# Fitting a nanobody to the strands of ribosomal protein bL21

A binding site made mostly of β-strands offers few deep pockets to fill. This one, on large ribosomal subunit protein bL21 from a Chloroflexota bacterium, mixes aliphatic and aromatic side chains with amides and charges. A binder has to cover the greasy parts without stranding polar groups that would otherwise be bonded to water.

The target sequence: MYVVMQIGTRQYIASEGNTIDIDKIDKDPGEAVTFDNILLINSKDKITLGKPHIEGAKVEATVETHLRDKKVLAFRYKNKTRSGTKRGHRQHKTKILINKINIGQKKTIKKSTENK

The starting nanobody, a 124-residue VHH: DVQLVESGGGLVQPGGSLRLSCAYSGSLSSSYIIDWYRQAPGKERELVAGILTSVRIRADSTNYADSVKGRFTISRDSAKNTVYLQMNSLKPEDTAVYYCNALLFTGEEISQYWGQGTQVTVSS

Predicted complex (target, then binder):
């Protein structure tokens, strides 16, 4: 089972017990974070699509560390001095551990529209 | 329209390795998922592994069933329009037909495509 969640402008696949690298968030390592913008749940070959997101679904995660990954391409051109080396801050990332995925209760859509 | 063709299945002894390929044709969206599923006789089809390509950042997002973590690795070669499933330390319980599945995100729609399957048999 996995979910697809939207964080900022990007989409991520998440499954319990996995780590993923996301765009940096303002949380310290060890902090818990909850994501509730869940676009898709894939469970037992059943796909549930949100409109735009799935109500009641959330992902509980822990920040593990912050990463930077832009340096590899720059120093591969050690013979080229493009007007000096620039301090790049382009792709700051946060590694998170997916602790739990709450897919929400099966919400029957039989609500009275008069109450809303 | 997208077509998926699996290959690389076969008969292997316990402890052996196989590499499955899922070749896809047609235009994929800028965000898509390729999943591997498997179905053993008399069982429901189950998710094995998935890889999401959502942007041109370096790492794809990957996911594995607990039963295959540490033994299977999903990877992508975009130049060849192919997703691979490297299966190591194979067990008789891994015997199944393996299916490739594509989920293409186009705006607010998701299109789903299946391959025909490839048989993997792990037996002495």
């Amino acid at each position: 089972m996995y979910v697809v969640m939207q964080i900022g402008t990007r989409q991520y696949i998440a499954s319990e017990g996995n780590t993923i690298d996301i765009d940096k968030i303002d949380k310290d390592p060890g902090e818990a974070v909850t994501f509730d913008n869940i676009l898709l749940i894939n469970s037992k070959d059943k796909i549930t699509l949100g409109k735009p997101h799935i109500e009641g679904a959330k992902v509980e995660a822990t920040v593990e560390t912050h990463l930077r990954d832009k340096k590899v391409l720059a120093f591969r051109y050690k013979n080229k001095t493009r007007s000096g080396t620039k301090r790049g801050h382009r792709q700051h990332k946060t590694k998170i551990l997916i602790n739990k995925i709450n897919i929400g209760q099966k919400k029957t859509i039989k609500k009275s529209t008069e109450n809303k | 329209d997208v077509q998926l063709v699996e290959s690389g299945g076969g008969l292997v002894q316990p402890g052996g390795s196989l590499r499955l390929s899922c070749a896809y044709s047609g235009s994929l969206s800028s965000s898509y998922i390729i999943d591997w599923y498997r179905q053993a006789p008399g069982k429901e089809r189950e998710l094995v592994a998935g890889i999401l390509t959502s942007v041109r950042i370096r790492a794809d997002s990957t996911n594995y069933a607990d039963s295959v973590k540490g033994r299977f690795t999903i990877s992508r070669d975009s130049a060849k329009n192919t997703v691979y499933l490297q299966m190591n330390s194979l067990k008789p319980e891994d015997t199944a037909v393996y299916y490739c599945n594509a989920l293409l995100f186009t705006g607010e729609e998701i299109s789903q495509y299946w391959g025909q399957g490839t048989q993997v048999t792990v037996s002495s």

Every structure and binding effect here is a computed prediction, with nothing measured. Residues are numbered sequentially along each chain, not by an antibody scheme. At each step, a script makes substitutions in the reference, meaning the best design so far. The first reference is the starting nanobody, which cannot be placed on the target with confidence.

## Step 1: I33L

Binder I33 lies in CDR1, and without a reliable starting pose its contacts are unknown. With I33L in place, the target is predicted to be engaged about as well as by the reference. L33 packs against target Y2, but moving the side chain's branch point brings no clear benefit, so I33 stays.

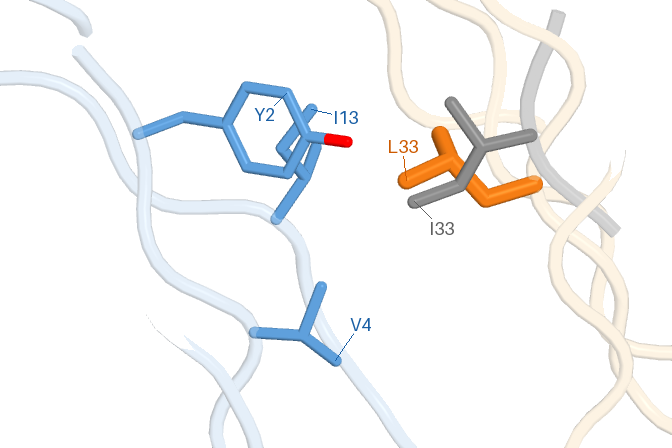
I33L near target Y2, V4 and I13, with the old side chain gray, the new one orange and target residues blue. The close-ups each come from a single predicted structure, whose polar contacts are dashed; the text follows the consensus of the predictions, so the two can differ.

## Step 2: L103I

Binder L103, in CDR3, likewise has no known contacts. The predicted effect of L103I is improved engagement, and this design becomes the reference. I103 rests against target I47. Isoleucine branches at its β-carbon and favors extended backbones, so it may steady the base of CDR3 while presenting a hydrophobic surface.

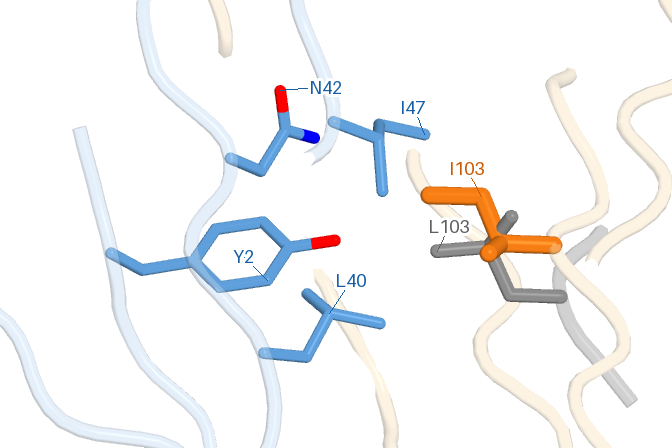
L103I with target Y2, L40, N42 and I47.

## Step 3: D35E

Binder D35, in CDR1, hydrogen-bonds to target Y2 and packs against it. After D35E, the binder is predicted to bind more loosely, and D35 stays. The model no longer settles on a pose. The charge is unchanged, so the extra methylene probably carries the carboxylate past its best bonding position.

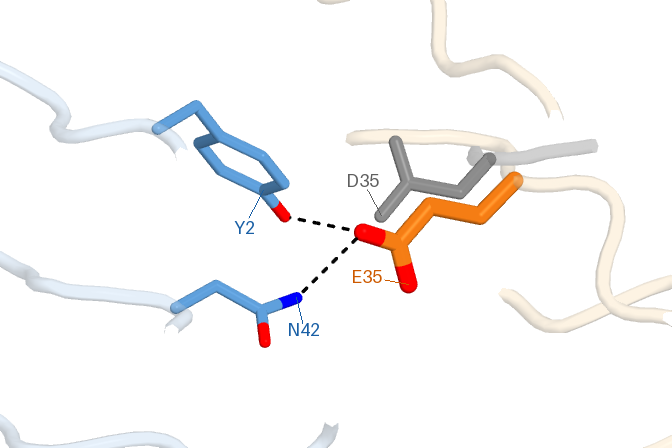
D35E beside target Y2 and N42.

## Step 4: I57G

Binder I57, in CDR2, only grazes target T9 and R10. With I57G in place, predicted engagement is about level with the reference. Glycine makes no lasting contact, which suggests that this side chain contributes little here. With nothing gained, I57 is kept.

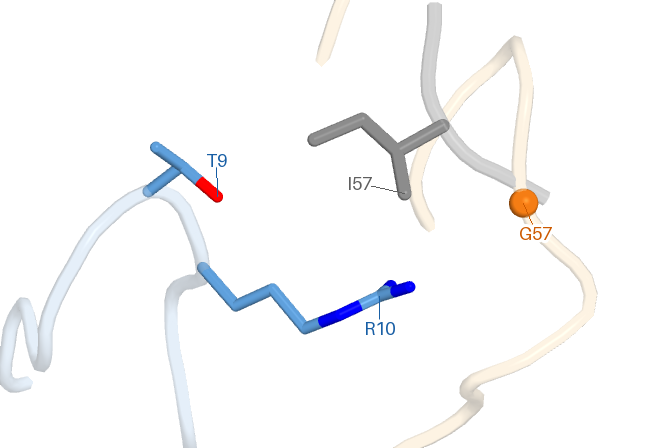
I57G next to target T9 and R10.

## Step 5: S31E and Q112Y

In CDR1, binder S31 hydrogen-bonds to target Q11; in CDR3, Q112 lies against target I47. The pair's predicted effect is a large drop in engagement, and neither is adopted. No reliable pose remains. Glutamate may be too long to replace serine's hydrogen bond, or tyrosine may crowd I47, but the two cannot be separated.

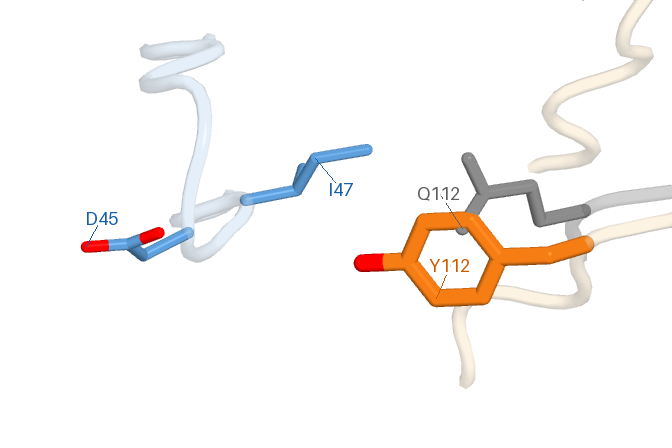
Q112Y with target D45 and I47.

## Step 6: L52V

Binder L52, in CDR2, packs against target V4, Q11 and Y12. After L52V, the binder is expected to bind far more loosely, so leucine stays. The placement becomes uncertain. Valine is still hydrophobic but is shorter and branches earlier, so it probably cannot span the same patch.

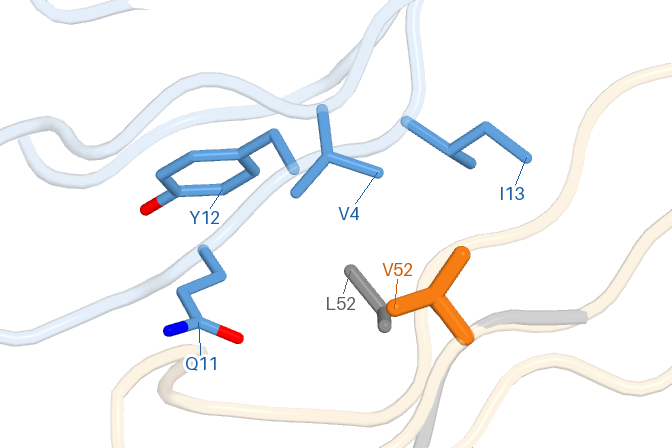
L52V laid onto the earlier design's pose, with target V4, Q11, Y12 and I13.

## Step 7: L52I, I103P and F105L

Binder L52 covers target V4, Q11 and Y12, while CDR3 residues I103 and F105 meet target I47 and L40, respectively. With all three substitutions in place, modelled engagement falls far below the reference, and they are discarded. No dependable pose emerges. Three packing residues change at once, and proline also removes a backbone NH, so no single cause can be assigned.

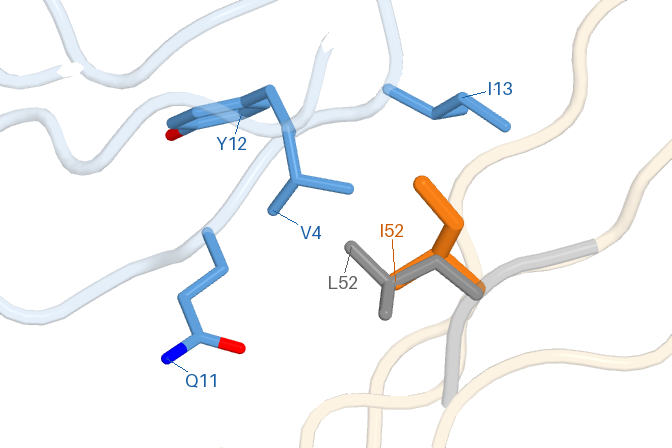
L52I overlaid on the earlier design's pose, among target V4, Q11, Y12 and I13.

## Step 8: F105A

The ring of binder F105 sits against target L40. Predicted engagement with F105A is comparable to the reference, which is retained. A105 merely brushes target L49. Losing an entire ring costs surprisingly little, suggesting that its contact with L40 is dispensable in this design.

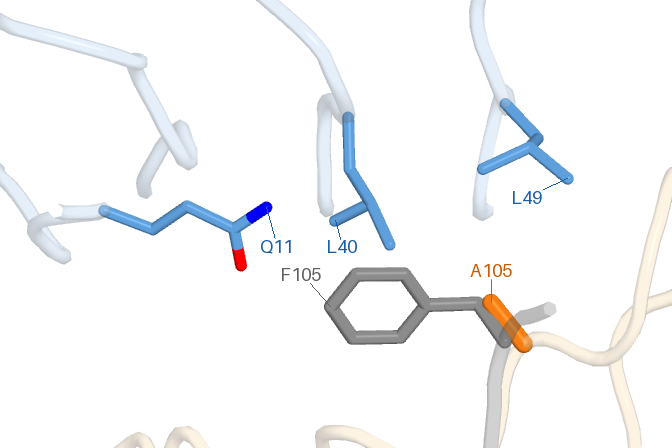
F105A with target Q11, L40 and L49.

## Step 9: I33Q

Binder I33 packs against target Y2. After I33Q, predicted binding is much weaker, and isoleucine stays. The model cannot place the variant reliably. Leucine is tolerated here in the starting design, so the likely problem is polarity: an amide is costly to bury without hydrogen-bond partners.

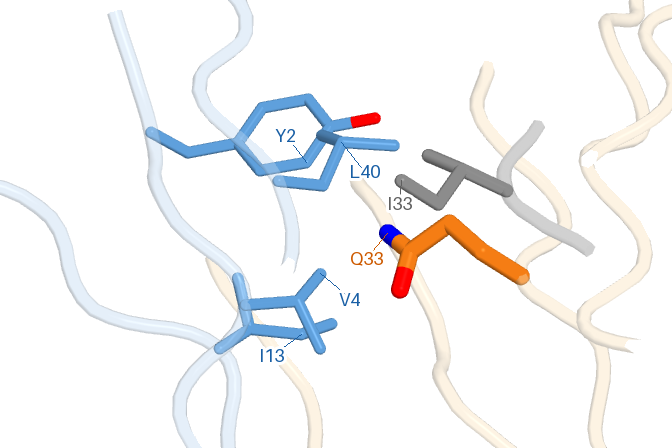
I33Q among target Y2, V4, I13 and L40.

## Step 10: D35I

Binder D35 offers target Y2 both packing and a hydrogen bond. With D35I in place, the target is predicted to be engaged far less well, and the substitution is dropped. There is no trustworthy pose. Isoleucine cannot hydrogen-bond through its side chain, so together with D35E this suggests that both polarity and length matter.

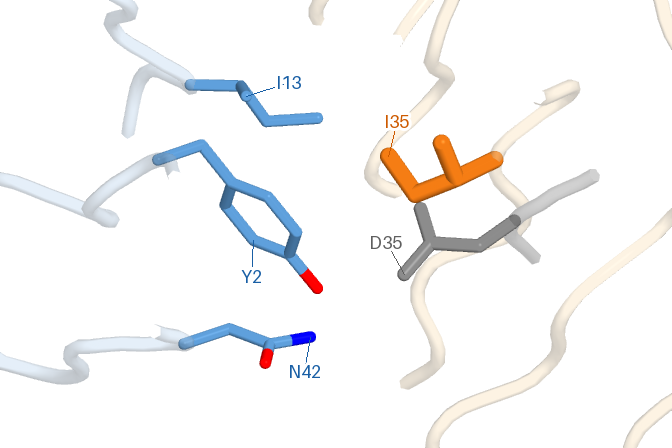
D35I near target Y2, I13 and N42.

## Step 11: E108Y and I110V

In CDR3, binder E108 lightly touches target L49 and K51, and I110 packs against target I47. The computed effect of E108Y with I110V is better engagement, and both enter the reference. Y108 only skims L49, while V110 meets both I47 and L49. The smaller valine may let the loop settle closer, or removing a charge beside L49 may help; neither is tested alone.

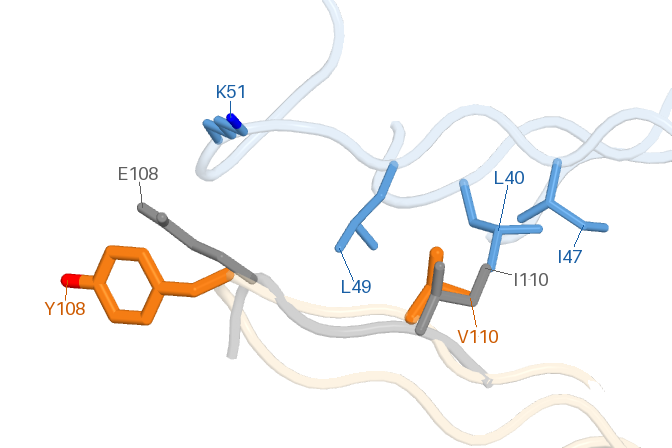
I110V and E108Y with target L40, I47, L49 and K51.

## Step 12: I33L, L52Y and S54A

Binder I33 rests on target Y2, L52 now covers target V4, Q11, Y12 and I13, and S54 in CDR2 grazes Q11. After these substitutions, the binder is predicted to bind far more loosely, and none is kept. The pose becomes unreliable. Since I33L is neutral in the starting design and S54 makes little contact, the bulky tyrosine is the leading suspect, though unproven.

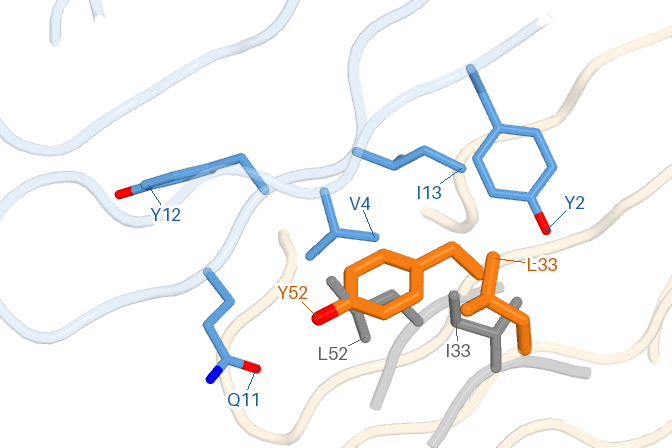
L52Y and I33L with target Y2, V4, Q11, Y12 and I13.

## Step 13: S31N, L52S and I57V

Binder S31 bonds to target Q11, L52 covers the patch around target V4, and I57 now packs against target R10. With this trio in place, predicted engagement is far poorer, so the reference stands. No clear binding position is found. Serine would leave much of leucine's patch uncovered, although the other two substitutions may contribute.

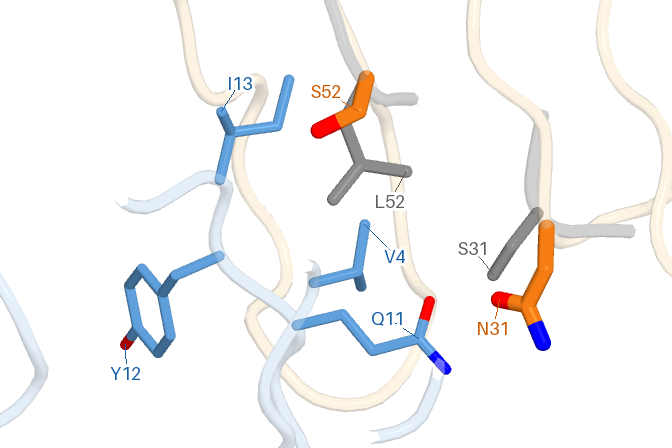
L52S and S31N superimposed on the earlier design's pose, with target V4, Q11, Y12 and I13.

## Step 14: I57G, F105I and V110G

Binder I57 lies against target R10, F105 against target L40 and L49, and V110 against target I47 and L49. The combined effect is reduced predicted engagement, and the set is rejected.

I105 keeps both partners, but G57 has no stable contact and G110 only brushes L49. Elsewhere, binder I33 reaches L40 and Y108 reaches target K51 and P52, while binder S31 loses its bond to target Q11. The new contacts apparently do not repay the lost packing and hydrogen bond.

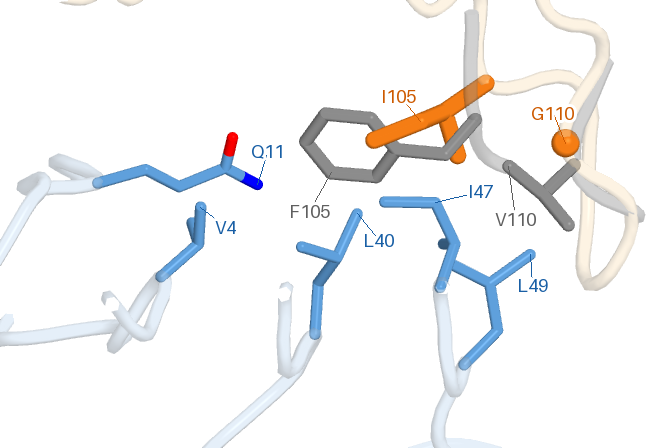
F105I and V110G with target V4, Q11, L40, I47 and L49.

## Step 15: D35V

Binder D35 still bonds to and packs against target Y2. After D35V, the binder is expected to bind much more weakly, so aspartate stays.

V35 still touches Y2, but the hydrogen bond is gone and the pose shifts. Binder N63 gains a bond to the backbone of target I13, and Q112 meets target I47. However, binder S31 and Y37 lose their bonds to target Q11 and N42, and L52 leaves target Y12. Aspartate seems to hold the wider interface in register.

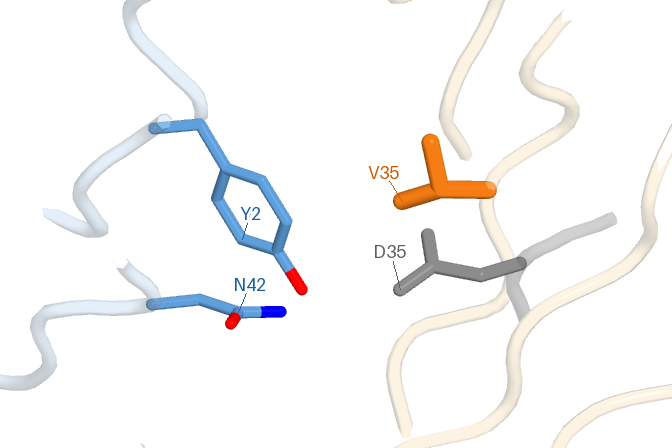
D35V alongside target Y2 and N42.

## Step 16: L52R

Binder L52 sits against target V4, Q11, Y12 and I13. With L52R in place, the target is predicted to be engaged far worse than by the reference, which is unchanged. No convincing pose is left. Arginine brings length and charge to a largely nonpolar patch, and like the other replacements it probably fails to reproduce leucine's fit.

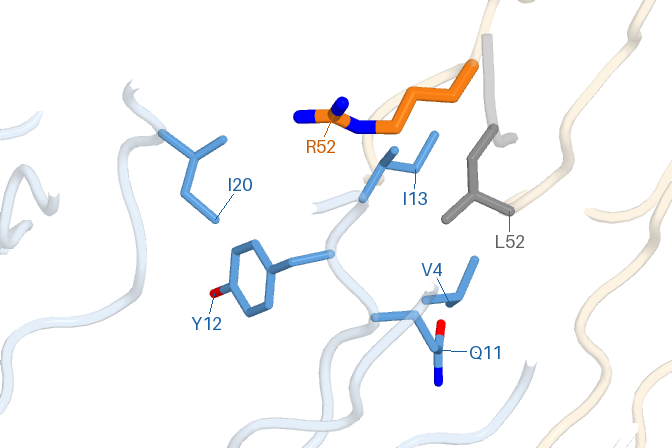
L52R with target V4, Q11, Y12, I13 and I20.

## Step 17: F105L

Binder F105 spans target L40 and L49. The modelled effect of F105L is reduced engagement, and phenylalanine is retained. L105 makes only glancing contact with target Q11, L40 and L49. Binder Y108 gains packing on target P52, but S31 loses its bond to Q11.

Alanine is tolerated here in step 8, so size alone is no explanation. The ring may matter more in this reference, where it also reaches L49.

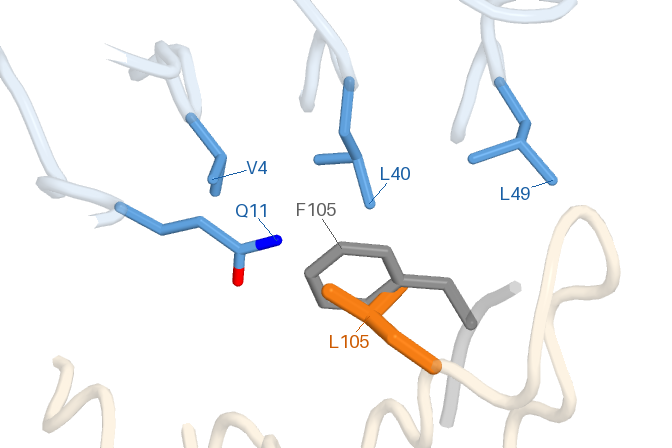
F105L with target V4, Q11, L40 and L49.

## Step 18: I33V and G50R

Binder I33 packs against target Y2, and G50 in CDR2 just touches target I13. After I33V and G50R, predicted binding is far looser, and neither is kept. The variant has no well-defined pose. Arginine may not fit where glycine has no side chain, and valine may fall short of Y2; either could be responsible.

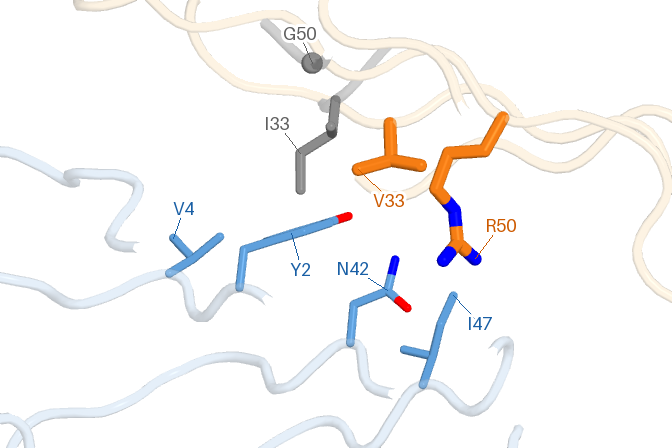
I33V and G50R with target Y2, V4, N42 and I47.

## Step 19: S54D, V55R and G107D

In CDR2, binder S54 grazes target Q11 and V55 has no lasting contact. In CDR3, G107 skims target G50 and K51. With these three substitutions in place, the target is predicted to be engaged far better, and all are carried forward.

D54 lightly touches target T9 and Q11, R55 makes no stable contact, and D107 brushes target L49 through P52. Binder W114 gains packing against target D45. These modest contacts do not explain so large a gain. Loop shape or longer-range electrostatics may contribute, and no one substitution can take the credit.

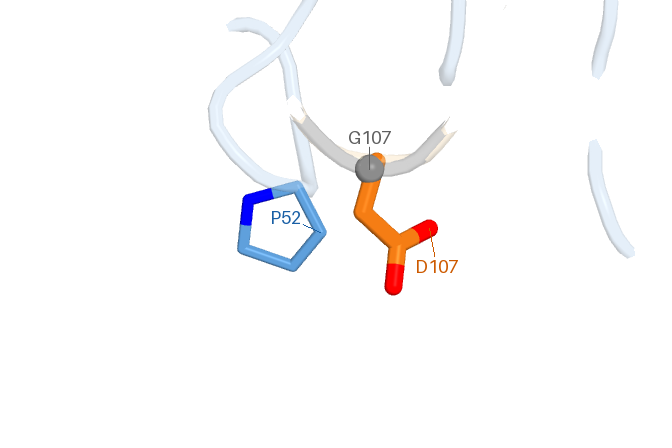
G107D beside target P52.

## The resulting design

The best design overall carries S54D, V55R, L103I, G107D, E108Y and I110V. It is predicted to bind far better than the starting nanobody, and its interface is modelled with confidence.

Its sequence: DVQLVESGGGLVQPGGSLRLSCAYSGSLSSSYIIDWYRQAPGKERELVAGILTDRRIRADSTNYADSVKGRFTISRDSAKNTVYLQMNSLKPEDTAVYYCNAILFTDYEVSQYWGQGTQVTVSS

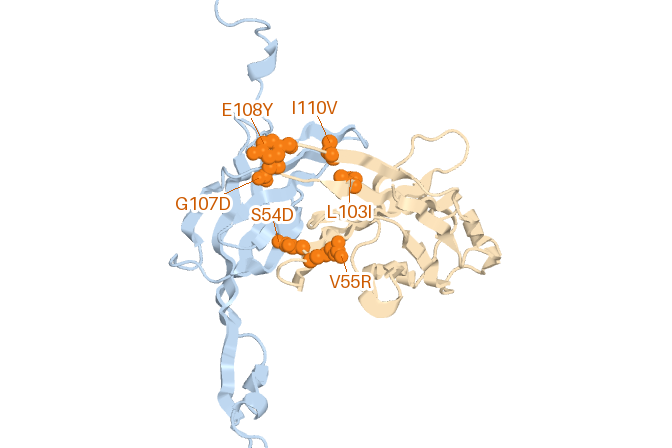
The whole final complex, with the target pale blue, the binder pale orange and side chains that differ from the start as orange spheres.

## What this target wants from a binder

The predictions favor closely fitted side chains over the target's first strands. Binder position 52 does best with leucine, covering target V4, Q11, Y12 and I13. Position 33 favors an aliphatic residue, such as isoleucine, against target Y2. Position 35 favors aspartate, which bonds to both Y2 and N42 in the final model. Binder S31 bonds to target Q11, though it is never changed alone.

CDR3 covers a second hydrophobic patch, where the predictions favor I103 on target I47, V110 across I47 and L49, and F105 across L40 and L49. The preference for that ring appears to depend on the surrounding loop.

The framework also contributes, although these positions are untested. Binder Y37 bonds to target N42, R45 forms a salt bridge with target D45, W114 packs against D45, and L47 packs against target Y2. Binder S61, N63 and K69 add hydrogen bonds along the target stretch from I13 to N18.

The predictions argue against shortening or charging position 52, placing a polar amide at 33, and making 35 longer or hydrophobic. They leave more room at the lightly touching edges of CDR2 and CDR3, where charged residues accompany the largest computed gain.